Designing a minibinder against thioredoxin-dependent peroxiredoxin

The target is a thioredoxin-dependent peroxiredoxin from Actinomycetes.

Target sequence: MLAIGSPAPDLEFQDTTGRPVRLSDHRGHPVLLYFLRSSTCPVCNRHVRDLAANAARLADVRILLVVPEDRSTAAAWRARRDVGFPVLVGRGDHPHQRVGLGRRVFGSIQQSGTVLLDAAGAVRHVRAATVPTGGYDRAAILAAVDALRTDTTGAPGNAVC

Starting binder sequence: PSKYELAFEAASEVIREFMRLLREFRRRNPGNDSAEVRRKYRLILEIMFEDARAEALETLANA

Every structure here is a computed model of the target and binder together, and every outcome is a prediction from such models, not a measurement.

1. The first mutant, L to A at position 21, looks like a step backward in the prediction. L21 sits on the binder's first helix and only grazes target loop residues S108 and I109. With alanine there, the model cannot place the binder reliably. So light a contact hardly explains this, and the leucine may instead support the binder's own packing. The starting sequence remains the working design.

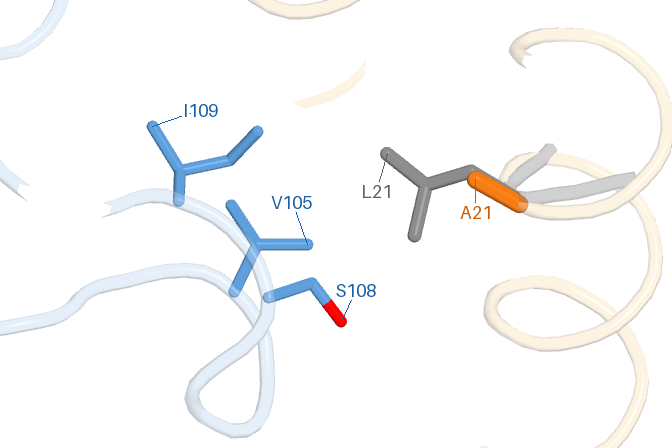
L to A at position 21, overlaid on the earlier pose, with the old side chain in gray, the new one in orange and target residues V105, S108 and I109 in blue. Dashes in these pictures mark polar contacts in a single prediction; the text counts only contacts that most of the models share.

2. Given L to I at position 57, the model expects diminished binding. L57, on the binder's second helix, rests against target R46, while the isoleucine mutant has no dependable binding mode. The two side chains are the same size, so shape is a likely cause: isoleucine branches next to the backbone and is less comfortable in a helix. Leucine stays.

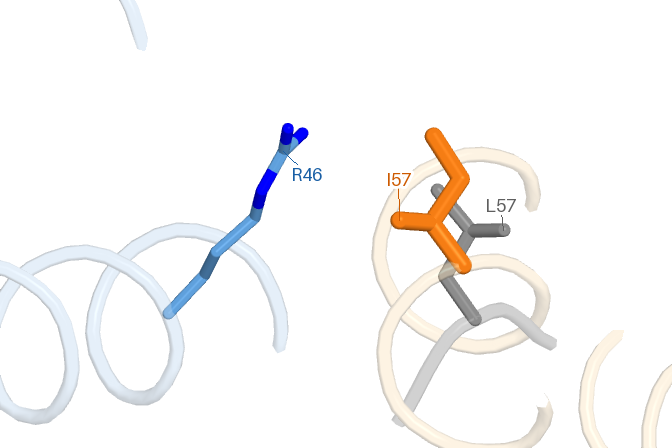
L to I at position 57, beside target R46.

3. The model says L to W at position 43 weakens the interface with the target. L43, on the second helix, makes only glancing contact with target V131, and with tryptophan the binder's placement becomes uncertain. A larger hydrophobic side chain helps only where it fits, and the rigid indole ring may lack room here. The substitution is dropped.

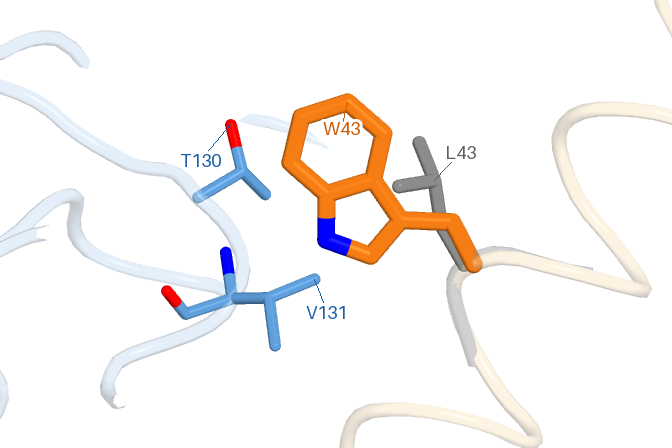
L to W at position 43, overlaid on the earlier pose, with target T130 and V131.

4. The mutant with F to M at position 25 looks like an improvement in the model. F25, on the first helix, lies against target F106, whereas methionine reaches both V105 and F106. Binder L21 now also meets target S108, and binder K40 settles against target V105 and F106. A flexible side chain may let its neighbors fit this loop better than a rigid ring does. M25 enters the working design.

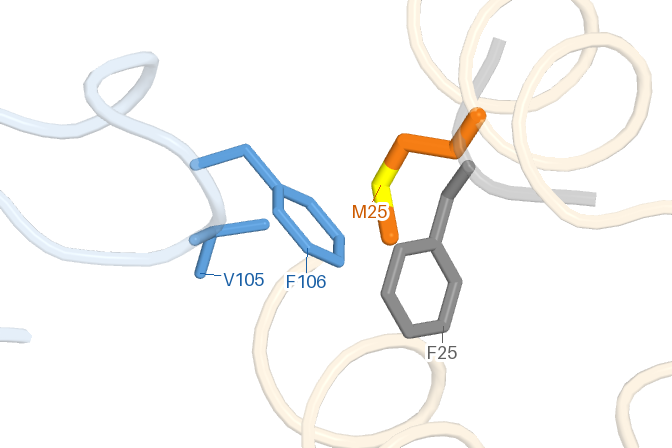
F to M at position 25, with target V105 and F106.

5. Given R to D at position 53, predicted binding is greatly diminished. Binder R53, on the second helix, lies near the like charge of target R46 in the starting design but has no consistent partner in the working design. Aspartate leaves the model without a trustworthy pose. Direct contacts do not explain the loss, though aspartate is a poor helix former and adds negative charge to an already acidic stretch. R53 is retained.

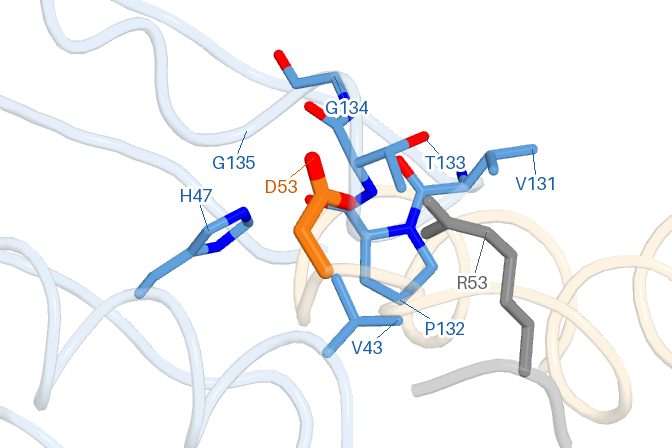
R to D at position 53, overlaid on the earlier pose, with target residues including V43, H47, P132 and T133.

6. According to the model, D to M at position 51 weakens the interface severely. D51, on the second helix, forms a salt bridge with target R37 and touches target P42. Methionine has no charge to offer the arginine, and the mutant finds no convincing position on the target. This site probably suits a polar side chain better than a hydrophobic one. The working design is unchanged.

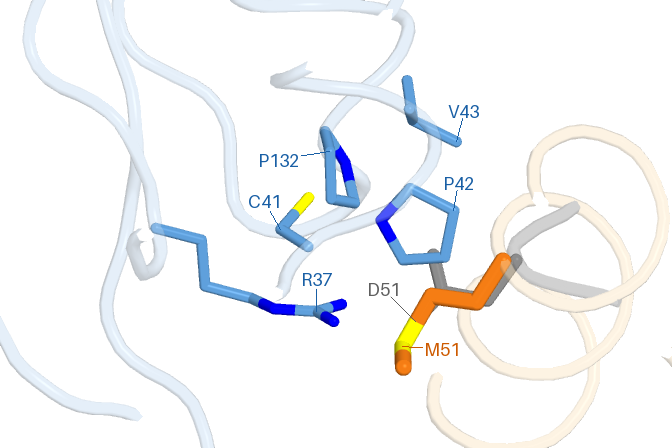
D to M at position 51, overlaid on the earlier pose, with target R37, C41, P42, V43 and P132.

7. The mutant with E to N at position 55 is predicted to be a large step backward. E55, on the second helix, leans on target P42, and with asparagine the modeled complex is too uncertain to read. Asparagine is shorter, uncharged and less favorable in a helix, and this mutant cannot separate those effects. Glutamate stays.

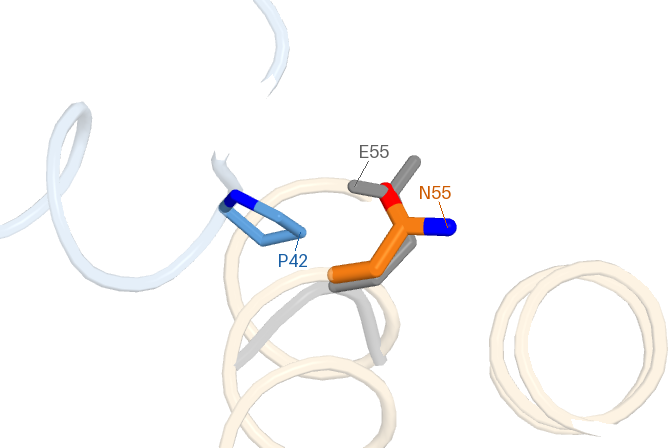
E to N at position 55, overlaid on the earlier pose, with target P42.

8. Given D to E at position 51, the model expects much improved binding. Glutamate keeps the salt bridge with target R37 and trades contact with target P42 for V43, V131 and P132. The binder also shifts. On its first helix, E13 now meets target P42, and E17 lies against target T40 and hydrogen bonds to it. In exchange, binder L21, M25 and I47 give up their packing against target S108, F106 and I109, respectively. The extra methylene plausibly lets the charge pair hold while the binder adopts a better-fitting pose. E51 joins M25 in the working design.

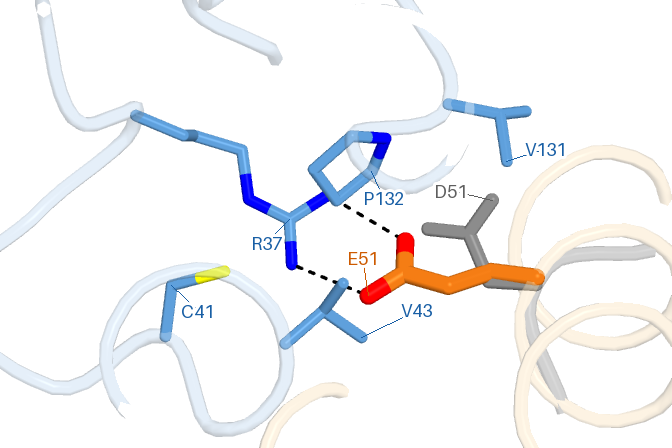
D to E at position 51, with the old binder overlaid on the new pose, among target R37, C41, V43, V131 and P132.

9. The model says K to L at position 40 weakens the interface sharply. K40, on the second helix, lies along target V105 and F106 and hydrogen bonds to S108, while leucine merely brushes V105. The pose moves, bringing binder M25, L43 and I47 against target F106, T130 and I109, but pulling binder E13 off target P42 and binder E17 off target T40. Lysine seems to suit this loop because it combines a long hydrocarbon stem with a polar tip. K40 is kept.

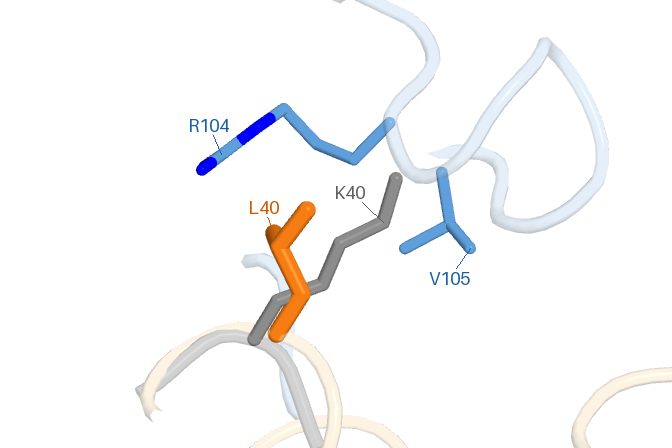
K to L at position 40, with the old binder overlaid on the new pose, near target R104 and V105.

10. The mutant with R to K at position 20 looks like a wash in the prediction. R20, on the first helix, just reaches target T40, and lysine makes no lasting contact. The charge is conserved and there is little interaction to lose, which probably explains the indifference. The working design keeps arginine.

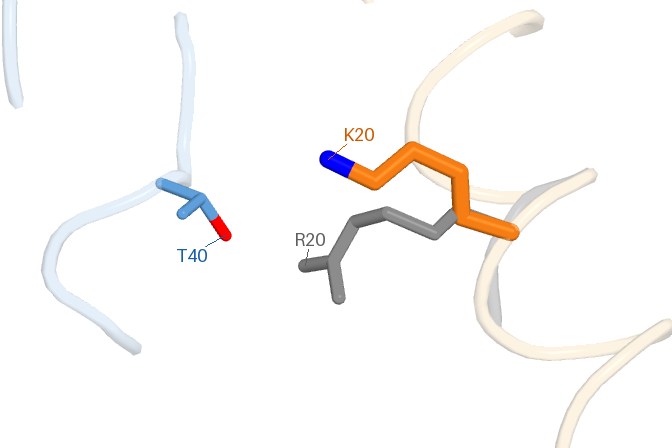
R to K at position 20, near target T40.

11. Given E to W at position 17, expected binding falls steeply. E17, on the first helix, hydrogen bonds to target T40 and fits against T40 and P42, whereas tryptophan only skims target S108. Binder K40 also loses its hydrogen bond to S108, and binder E50 and E51 lose contact with target V131 and V43, respectively. The bulky ring apparently cannot replace the carboxylate, and the disturbance spreads to the other helix. E17 stays.

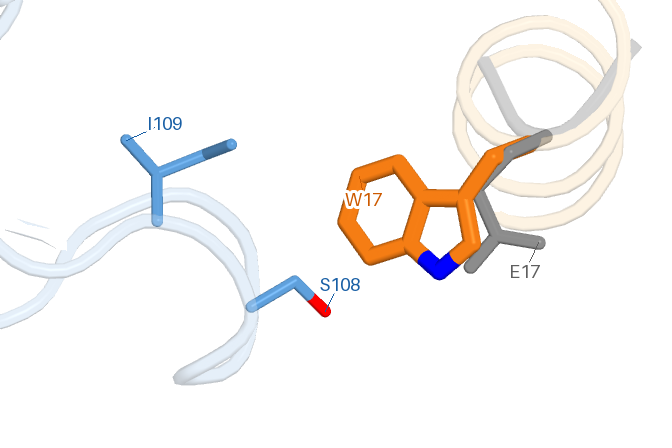
E to W at position 17, with the old binder overlaid on the new pose, near target S108 and I109.

12. In the model, E to S at position 51 weakens the interface. Serine still touches target P132 but gives up the salt bridge with R37 and the packing against V43 and V131. Target R37 pairs with binder E17 instead and loses contact with binder F18. The new salt bridge may soften the loss, but serine seems too short to do glutamate's job. The working design retains E51.

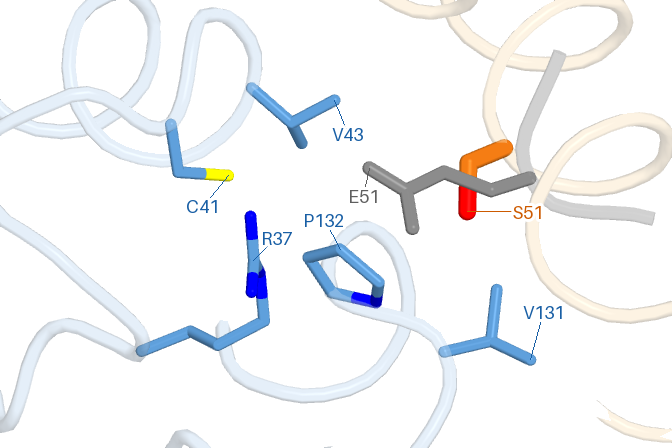
E to S at position 51, with target R37, C41, V43, V131 and P132.

13. The mutant with R to Q at position 20 is predicted to be about even with the working design. Arginine's faint contact with target T40 disappears, and glutamine finds no regular partner. Nearby, binder E17 trades its packing against target T40 for contact with C41, a hydrogen bond to the C41 backbone and a salt bridge with R37. These changes bring no net gain, and position 20 appears not to need a charge. The substitution is not carried forward.

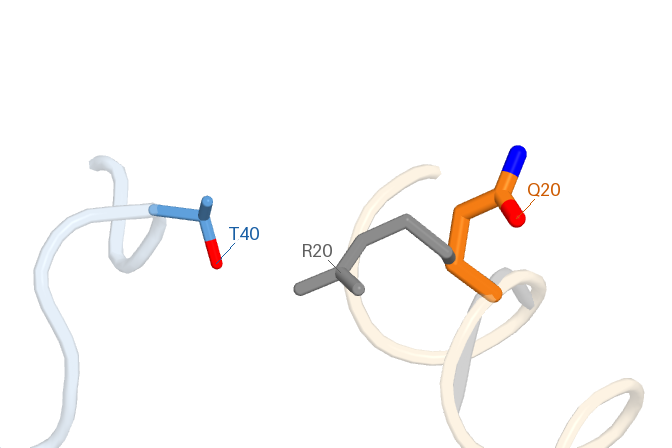
R to Q at position 20, near target T40.

14. Given E to D at position 13, the model expects improved binding. Both side chains sit on the first helix against target P42, and no other contact changes, so the contacts do not explain the gain. One possibility is that the shorter side chain gives up less freedom of movement to make the same contact. D13 joins M25 and E51 in the working design.

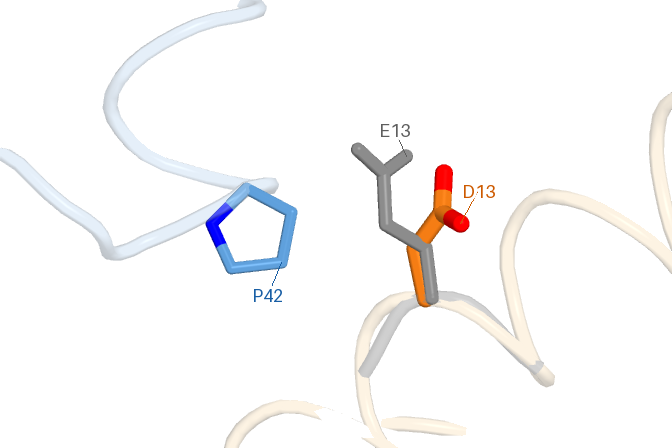
E to D at position 13, beside target P42.

15. The model says K to N at position 40 greatly weakens the interface. In the working design, lysine rests on target F106 and hydrogen bonds to target S108. With asparagine, no reliable pose emerges. Asparagine can donate hydrogen bonds but is short, so this result and the leucine mutant together suggest that the site needs both reach and a polar, perhaps charged, end. Lysine stays.

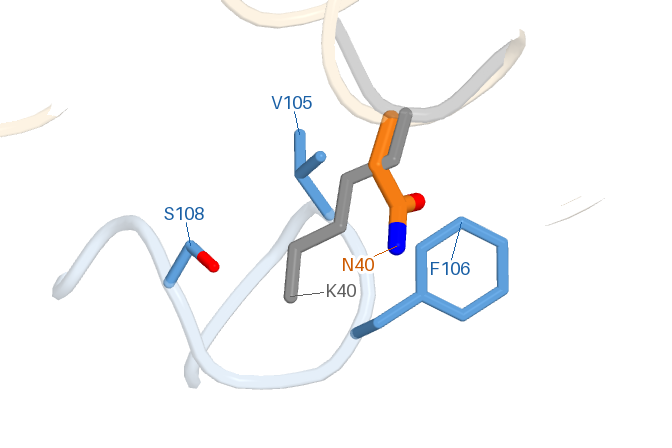
K to N at position 40, overlaid on the earlier pose, with target V105, F106 and S108.

16. The mutant with I to F at position 44 looks like a wash in the model. I44, on the second helix, contacts target V105, and phenylalanine extends to I109 as well. Binder M25 gains packing against target F106 and S108, and binder E17 gains a hydrogen bond to target S38. However, binder F18 leaves target R37, and binder K40 loses its hydrogen bond to S108. The gains and losses seem to cancel, and I44 is kept.

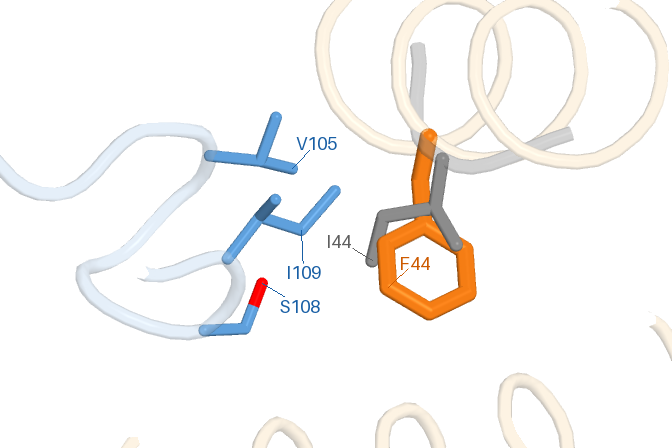
I to F at position 44, with target V105, S108 and I109.

17. Given M to F at position 25, which restores the starting residue, predicted binding is diminished. Either side chain now only grazes target S108, but with phenylalanine the hydrogen bond from binder K40 to S108 is lost. Methionine is thus preferred both before and after the shift in pose, possibly because it helps K40 sit against the target loop. M25 remains.

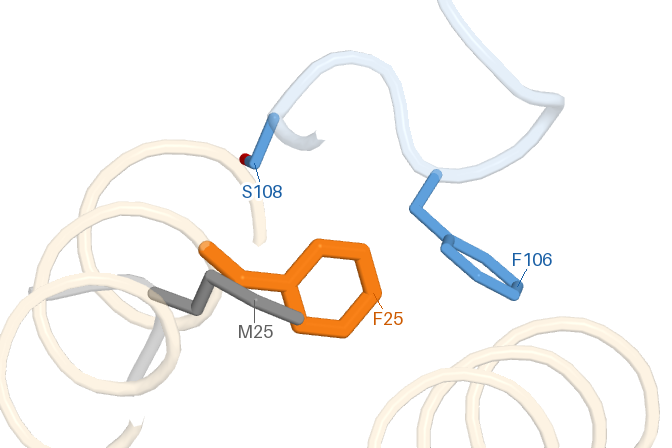
M to F at position 25, with target F106 and S108.

18. According to the model, E to D at position 55 weakens the interface severely. In the working design, E55 lies against the target's helical residues V43 and R46 and forms a salt bridge with R46. Aspartate keeps the salt bridge and the V43 contact but no longer packs along R46. That is a small change for so large an effect. Since asparagine also fares poorly, glutamate's length or its preference for helices probably matters, and charge alone is not enough. E55 stays.

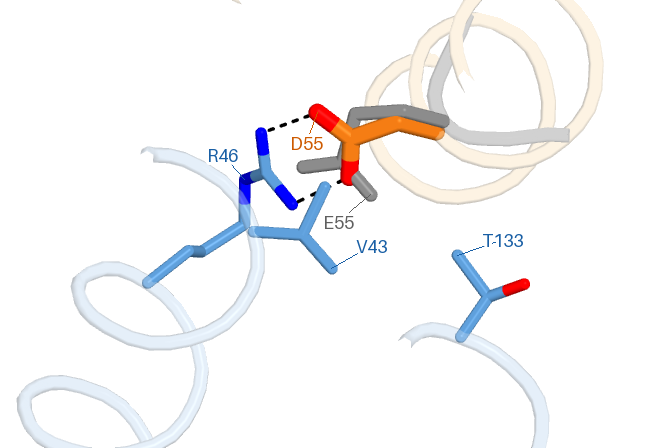
E to D at position 55, with target V43, R46 and T133.

19. The mutant with E to Q at position 58 looks no better and no worse in the prediction. E58, near the end of the second helix, is only in marginal contact with target R46, and glutamine lightly brushes R46 and T133. The starting design's salt bridge from E58 to target R49 is already gone, which may be why the charge is dispensable. The working design keeps E58.

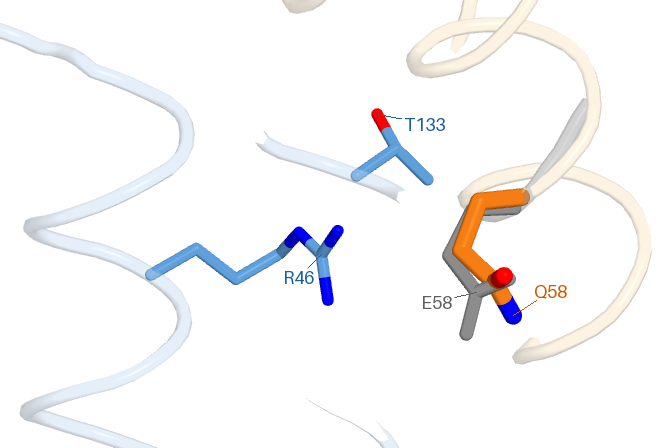
E to Q at position 58, with target R46 and T133.

The best design overall carries E to D at position 13, F to M at position 25 and D to E at position 51. It is predicted to bind far better than the starting design, and the model is confident in its interface.

Final binder sequence: PSKYELAFEAASDVIREFMRLLREMRRRNPGNDSAEVRRKYRLILEIMFEEARAEALETLANA

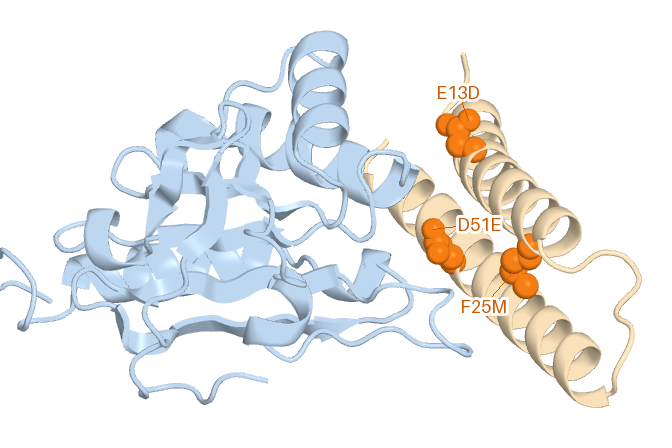
The whole final complex, with the target in pale blue, the binder in pale orange and the side chains that differ from the start as orange spheres.

For this target, the predictions favor a binder whose second helix offers long acidic side chains to the target's arginines. Binder E51 pairs with target R37 while lying against V43, V131 and P132, and binder E55 pairs with target R46 while lying against V43. Aspartate makes the same salt bridges yet is predicted to do much worse at both positions, and the uncharged replacements tried also lose ground. On the same helix, the predictions favor lysine at position 40, which rests on target F106 and hydrogen bonds to S108. Binder L43 and I44 cover target V105, while binder E50 and A54 meet target V131 and T133.

On the first helix, the predictions favor aspartate at position 13 against target P42, glutamate at position 17 to hydrogen bond with target T40, and flexible methionine over phenylalanine at position 25. Binder F18 also lies against target R37, though no substitution tests it. Positions 20 and 58 tolerate the polar substitutions tried, and position 44 accepts a larger hydrophobic ring without benefit.

The predictions argue against tryptophan at position 17 or 43, leucine or asparagine at position 40, alanine at position 21, aspartate at position 53 and isoleucine at position 57. Positions 21, 43, 53 and 57 are tested only before E51 shifts the pose, so those warnings are less certain for the final design. Even so, they suggest that a residue with little contact with the target is not necessarily free to change.